User: The target is a PhoU domain-containing protein from a marine sediment metagenome: MAGNTRGKLKEQFEGMHRNFEWITYHLQQSLELIKEHKPELSNAIKALHKGAQAMDELARNIYHEI
The starting antibody Fv is: VH: EVQLVESGGGLVQPGGSLRLSCAASGYTFSKAYHHWVRQAPGKGLEWVARVDAESGTTSYNQKFKGRFTLSVDNSKNTAYLQMNSLRAEDTAVYYCARDLLLWWGQGTLVTVSS VL: DIQMTQSPSSLSASVGDRVTITCRSSQSVTFGGIINFLHWYQQKPGKAPKLLIYTGDNLQSGVPSRFSGSGSGTDFTLTISSLQPEDFATYFCSQALDLPYTFGQGTKVEIK

The two are predicted to dock like this:
Amino acid sequence: MAGNTRGKLKEQFEGMHRNFEWITYHLQQSLELIKEHKPELSNAIKALHKGAQAMDELARNIYHEI
Amino acid sequence: EVQLVESGGGLVQPGGSLRLSCAASGYTFSKAYHHWVRQAPGKGLEWVARVDAESGTTSYNQKFKGRFTLSVDNSKNTAYLQMNSLRAEDTAVYYCARDLLLWWGQGTLVTVSS
Amino acid sequence: DIQMTQSPSSLSASVGDRVTITCRSSQSVTFGGIINFLHWYQQKPGKAPKLLIYTGDNLQSGVPSRFSGSGSGTDFTLTISSLQPEDFATYFCSQALDLPYTFGQGTKVEIK
């Protein structure tokens, strides 16, 4: 079972990528809805969206270092 | 070891088309972001496009206004940049890169000239 | 678009000198006050950029420890603690927080 830790880590990071896809989806939906409700929050939600996409790409890089 | 090898560069006339390839090895290609970045002679670096190879989702620098199309073929571990309506200012070395631009190929030269 | 400005555009230094290069972004490239989406590259003539520092201060594997990065928000610094002859190159910063990803104009380091 010597390689099992590396495989378990890769599974966690694969799961992280799927979770970042869901986060990005919800942030995009929120950007559409916030325009009509409380448009002054749009910049904060855009910042979350940018950060989530950037973190996802960093996690993909870490995935390949495992 | 991670390797990214660009090919398909060459001389092309204005208005022409060219397809660049980025053949990759040493990592799981389908689970990475792939990018194209260019550098005109004596100039700085300019990001062109990105694709999530797993989902196929692409993002483009709007400067290129739909003239360039990034795609992947996961069965060949290869990313492509289709360049149409080429102009003299598109003359550059084109690099492929991976995830946050942390890994780079050696580049392929595209020259657009009459 | 986030603009990246490097200073100086060029410099000359002697082997053994401490060299600093700065990068300023037009908007913060620090996510949540914690994660700096700011990277440093070395490029030698006719070669591709080589990653030195990622996320502001993390040294890439295989890069000599004389290279270091610091800063946050909009102001970042690359330091070479003791310049070596092989460090003759152009150095770039980039941001990878917001699309399009953008680069500084470069700093050419020449050895006296």
Where do they meet?

Reply: On a helical surface. Heavy-chain loops surround target Glu57, Arg60, Asn61 and His64, while light-chain loops cover Lys50, Ala54, Met55 and Leu58. Numbering is sequential along each chain. All structures and outcomes here are computed predictions, unconfirmed by experiment.

User: What does light-chain Leu97Phe do?

Reply: It ranks better than the start and is kept. Leucine rests against target Lys50; the larger ring also reaches Ala54, probably covering more nonpolar surface.

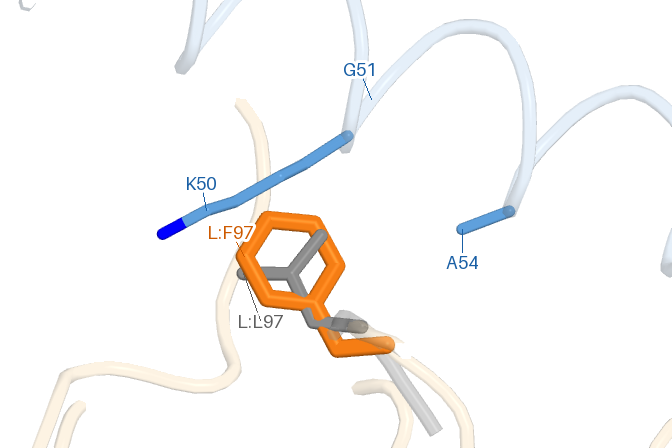
Light-chain Leu97Phe near target Lys50, Gly51 and Ala54, with the old side chain gray, the new orange and the target blue. These views use one predicted model apiece and draw its polar contacts as dashes; some don't hold up in repeat predictions, and the text doesn't count them.

User: And heavy-chain Thr28Gln + Leu100Ile?

Reply: The pair ranks worse and is dropped. Threonine only grazes target His64, whereas glutamine hydrogen-bonds to Lys10, Tyr63 and, through its backbone, His64. Isoleucine adds contact with target Asn61 but loses leucine's backbone hydrogen bond to Glu57. Neither mutation can be blamed separately.

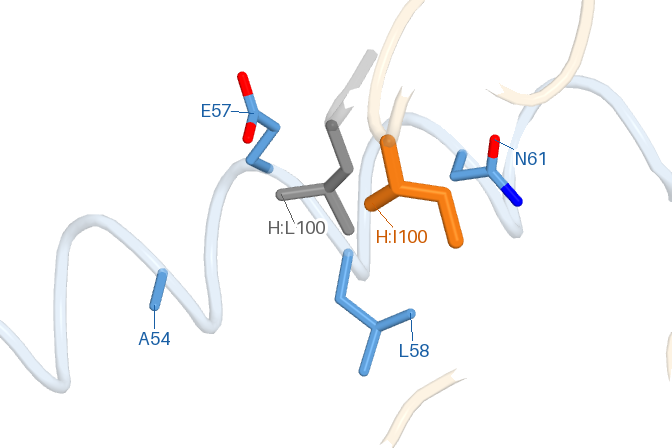
Heavy-chain Leu100Ile near target Glu57, Leu58 and Asn61.

User: What about heavy-chain Leu100Ile + light-chain Tyr101Lys?

Reply: This ranks better, becoming the best design so far. Isoleucine makes the same trade, while lysine replaces tyrosine's hydrogen bond to target Glu57 with a salt bridge. Pairing opposite charges plausibly helps, though lysine is never tested alone.

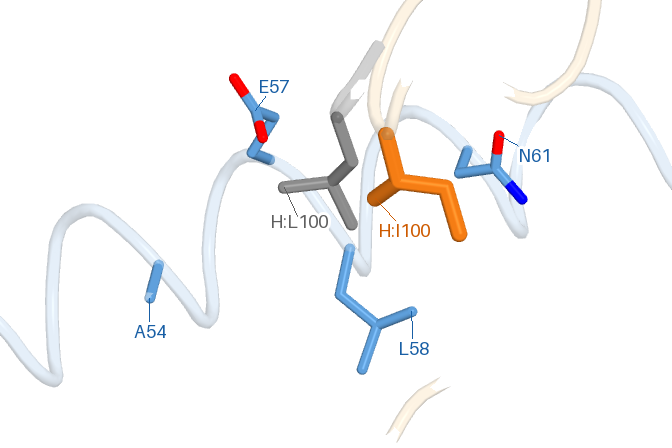
Heavy-chain Leu100Ile beside target Glu57, Leu58 and Asn61.

User: Heavy-chain Thr28Gln by itself?

Reply: The ranking holds about level, so threonine stays. Glutamine lies against target Tyr63 and hydrogen-bonds to it, but heavy-chain Lys31 loses its packing against target Glu14, perhaps cancelling the gain.

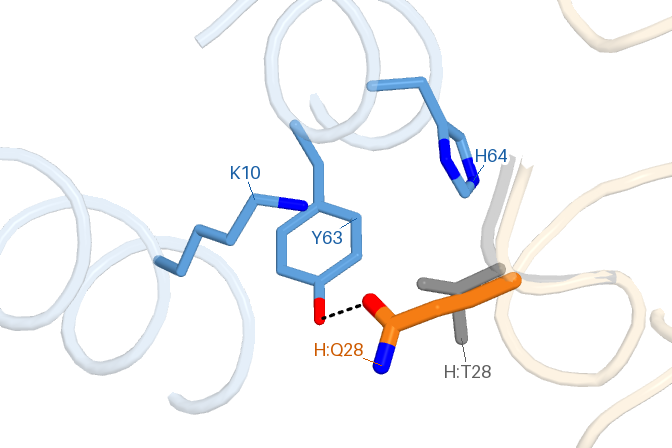
Heavy-chain Thr28Gln near target Lys10, Tyr63 and His64.

User: And heavy-chain Thr28Gln + Asp99Asn?

Reply: It ranks about the same, and neither is kept. Glutamine again reaches target Tyr63. Asparagine retains aspartate's packing on target Arg60 and Asn61, adding hydrogen bonds to His64 and the Arg60 backbone. However, heavy-chain Lys31 gives up contacts with target Glu14 and His64.

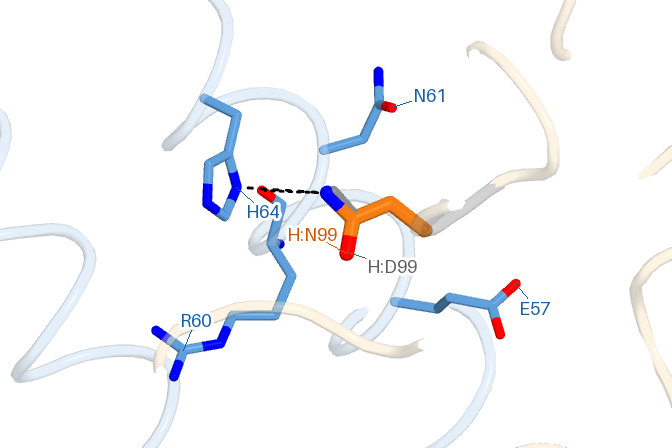
Heavy-chain Asp99Asn near target Arg60, Asn61 and His64.

User: How does heavy-chain Tyr33Met + Ile100Leu fare?

Reply: It ranks far worse and is discarded. Tyr33, in CDR-H1, spans target His17, Asp56, Glu57 and Arg60, hydrogen-bonding to Asp56; methionine touches only Glu57. Leucine keeps isoleucine's neighbors. Losing the broad ring and its hydroxyl looks costly, but leucine may contribute.

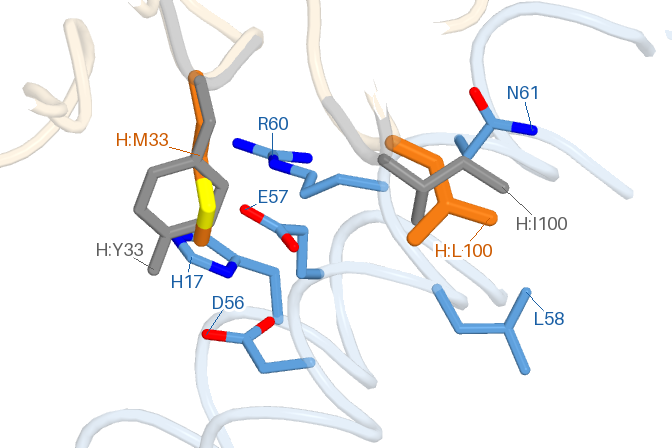
Heavy-chain Tyr33Met + Ile100Leu near target His17, Asp56, Glu57, Leu58 and Arg60.

User: Heavy-chain Asp99Asn alone?

Reply: The ranking hardly moves, so aspartate stays. The amide again donates hydrogen bonds to target Arg60 and His64, but heavy-chain Lys31 loses its backbone bond to that histidine, suggesting an even exchange.

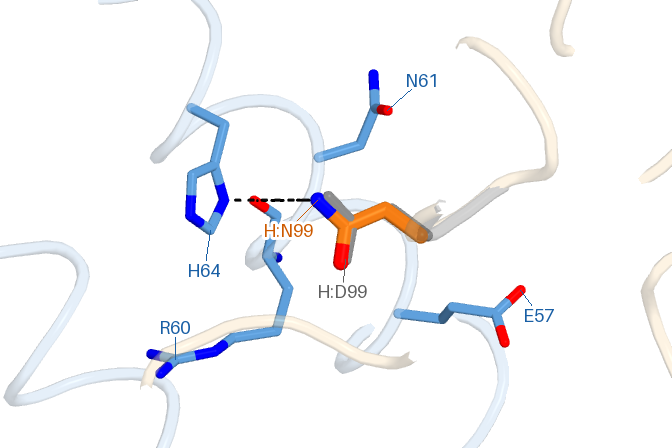
Heavy-chain Asp99Asn beside target Arg60, Asn61 and His64.

User: What happens with heavy-chain Ile100Phe?

Reply: It ranks far worse, and isoleucine remains. Phenylalanine still touches target Leu58 and Asn61 but loses Glu57. This central CDR-H3 position probably has no suitable space for a rigid ring.

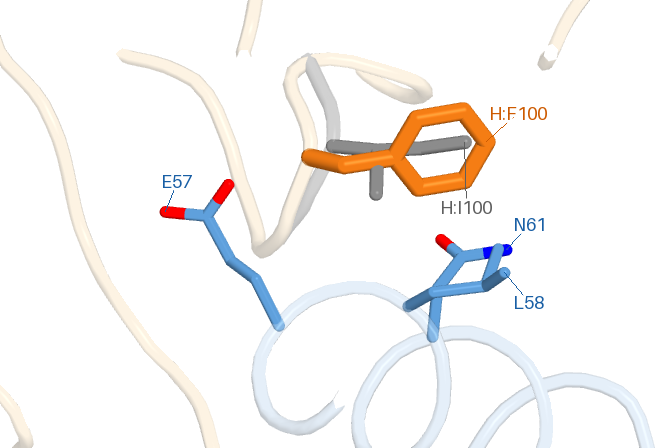
Heavy-chain Ile100Phe near target Glu57, Leu58 and Asn61.

User: And heavy-chain Asp99Asn + Leu102Asn?

Reply: Together they rank better, and both carry forward. Asn99 bonds as before. Leu102 merely leans on target Asn61 and Glu65, whereas Asn102 hydrogen-bonds to both. Since Asp99Asn alone changes little, the gain likely comes from matching those polar neighbors with Asn102, possibly in cooperation with Asn99.

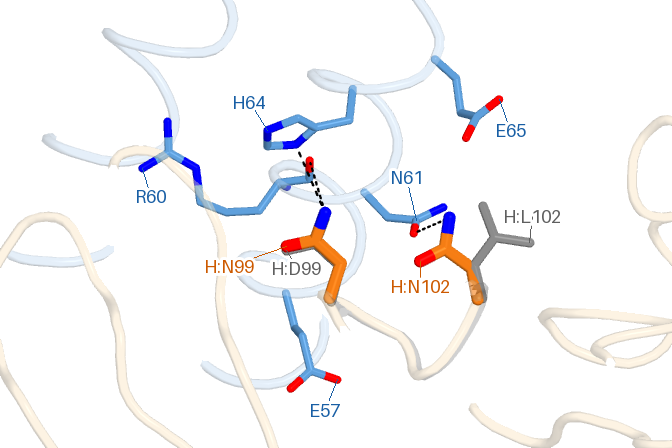
Heavy-chain Asp99Asn + Leu102Asn near target Arg60, Asn61, His64 and Glu65.

User: What about heavy-chain Tyr27Phe + Arg98His?

Reply: That ranks worse than the best design so far and is set aside. Both positions still touch target His64, but the shorter, mostly neutral histidine lacks arginine's salt bridge to Glu65. Heavy-chain Thr28 and Asn99 also lose hydrogen bonds to target His64. Either mutation could be responsible.

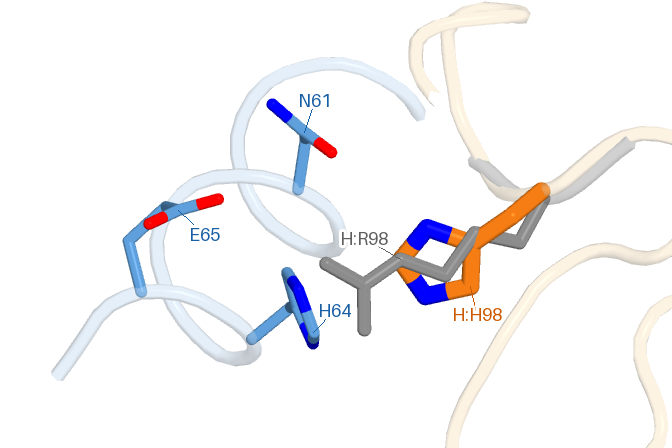
Heavy-chain Arg98His near target Asn61, His64 and Glu65.

User: Light-chain Gln27Asp + Asp98Trp?

Reply: These rank worse and are dropped. Gln27 only brushes target Lys50, and its replacement finds no lasting partner. Tryptophan lies against that lysine but forfeits Asp98's salt bridge, the likelier cause.

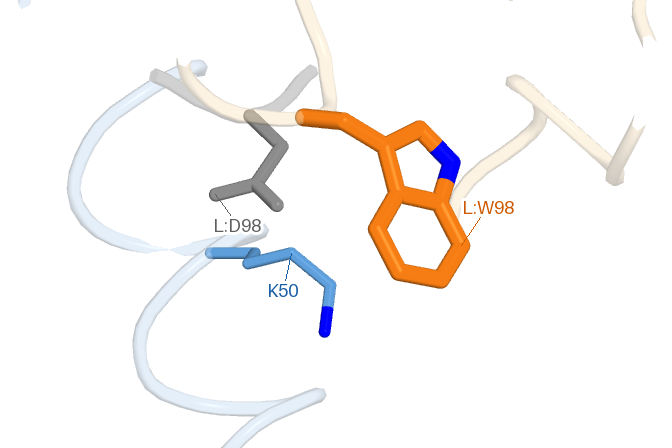
Light-chain Asp98Trp beside target Lys50.

User: And light-chain Phe37Tyr?

Reply: Tyrosine ranks worse, so phenylalanine stays. The ring still covers target Ala54 and Met55, and the hydroxyl adds a hydrogen bond to the Met55 backbone. Burying a polar group in this greasy patch may cost more than that bond returns.

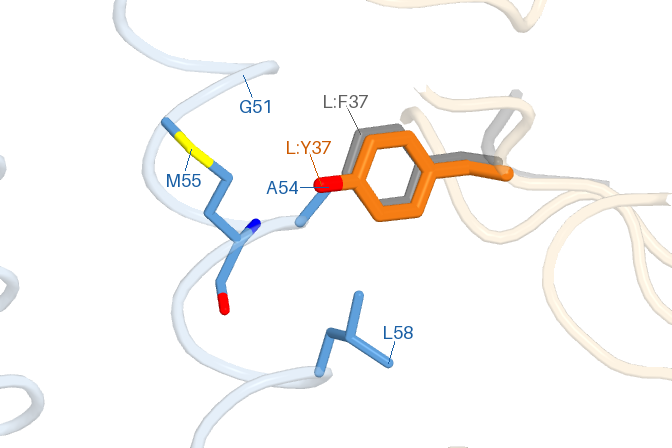
Light-chain Phe37Tyr near target Ala54, Met55 and Leu58.

User: How about heavy-chain Lys31Arg + Ser55Asn?

Reply: The ranking is essentially unchanged, and neither is adopted. Arginine preserves lysine's salt bridge to target Glu14 but sits near the positive Arg18 and Arg60. Asparagine hydrogen-bonds to target Glu21, which serine scarcely reaches. Repulsion may offset that gain.

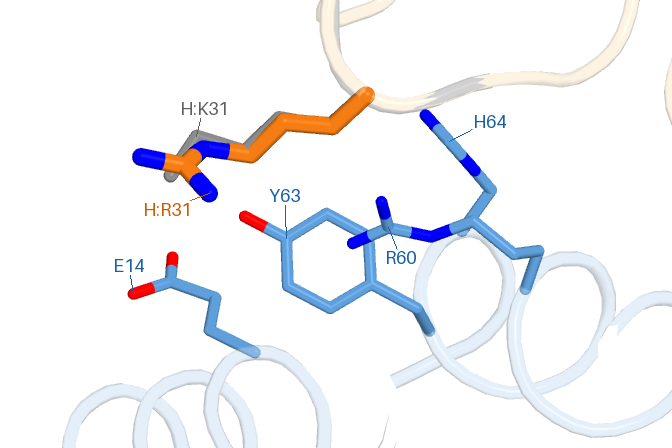
Heavy-chain Lys31Arg near target Glu14, Arg60 and Tyr63.

User: Heavy-chain Glu54Tyr + Asn99Asp?

Reply: The combination ranks worse and is not kept. Tyrosine trades glutamate's salt bridge with target Arg60 for packing on His17, Arg18 and Glu21. Aspartate loses asparagine's hydrogen bonds. Position 99 made little difference earlier, which points tentatively to the lost salt bridge.

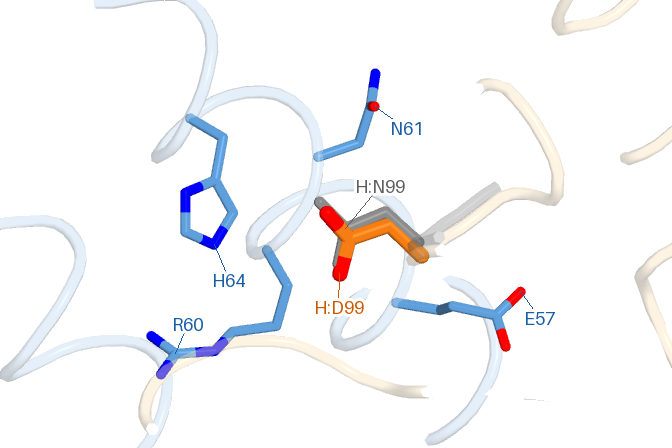
Heavy-chain Asn99Asp near target Arg60, Asn61 and His64.

User: And heavy-chain Ile100Leu + Asn102Met?

Reply: This ranks far worse and is rejected. Methionine touches target Asn61 and Glu65 without asparagine's hydrogen bonds, consistent with a polar preference there. Leucine's contacts match isoleucine's, so they don't reveal its share of the decline.

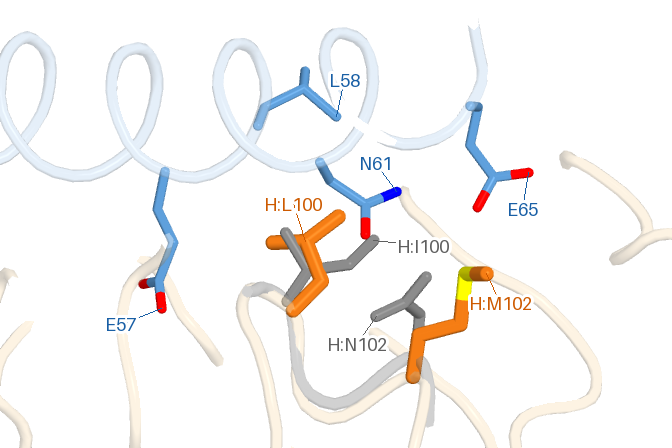
Heavy-chain Ile100Leu + Asn102Met near target Glu57, Leu58, Asn61 and Glu65.

User: Which design is best overall?

Reply: The one carrying heavy-chain Asp99Asn + Leu100Ile + Leu102Asn and light-chain Leu97Phe + Tyr101Lys. It ranks far better than the start, with a confidently predicted interface.
Its sequence is: VH: EVQLVESGGGLVQPGGSLRLSCAASGYTFSKAYHHWVRQAPGKGLEWVARVDAESGTTSYNQKFKGRFTLSVDNSKNTAYLQMNSLRAEDTAVYYCARNILNWWGQGTLVTVSS VL: DIQMTQSPSSLSASVGDRVTITCRSSQSVTFGGIINFLHWYQQKPGKAPKLLIYTGDNLQSGVPSRFSGSGSGTDFTLTISSLQPEDFATYFCSQAFDLPKTFGQGTKVEIK

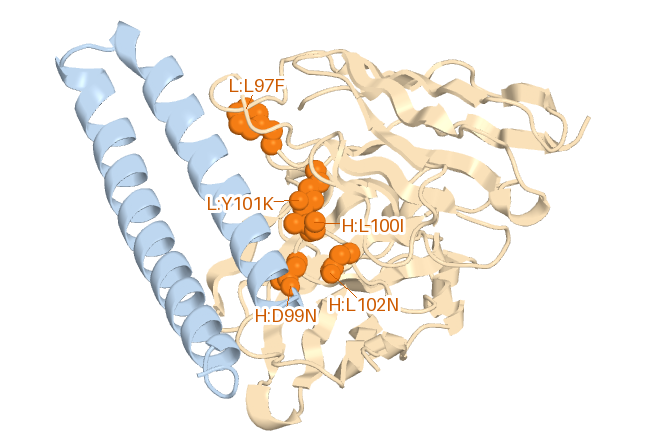
The final complex, target pale blue and binder pale orange, with changed side chains as orange spheres.

User: What does this target want from a binder?

Reply: The predictions favor complementary charges: heavy-chain Arg50 and light-chain Lys101 at target Glu57, heavy-chain Arg98 at Glu65, heavy-chain Glu54 at Arg60, and light-chain Asp98 at Lys50. Several of these preferences rest on paired mutations.

They also favor heavy-chain Tyr33 across target His17, Asp56 and Arg60, an aliphatic residue such as heavy-chain Ile100 against Leu58, and a small amide, heavy-chain Asn102, beside Asn61 and Glu65. Light-chain Phe37 and Phe97 suit the stretch from target Lys50 to Met55.

Avoid a phenyl ring at heavy-chain 100, a greasy residue at heavy-chain 102, a hydroxyl at light-chain 37, and trading salt bridges for aromatic bulk. Extra hydrogen bonds alone do not guarantee a better ranking.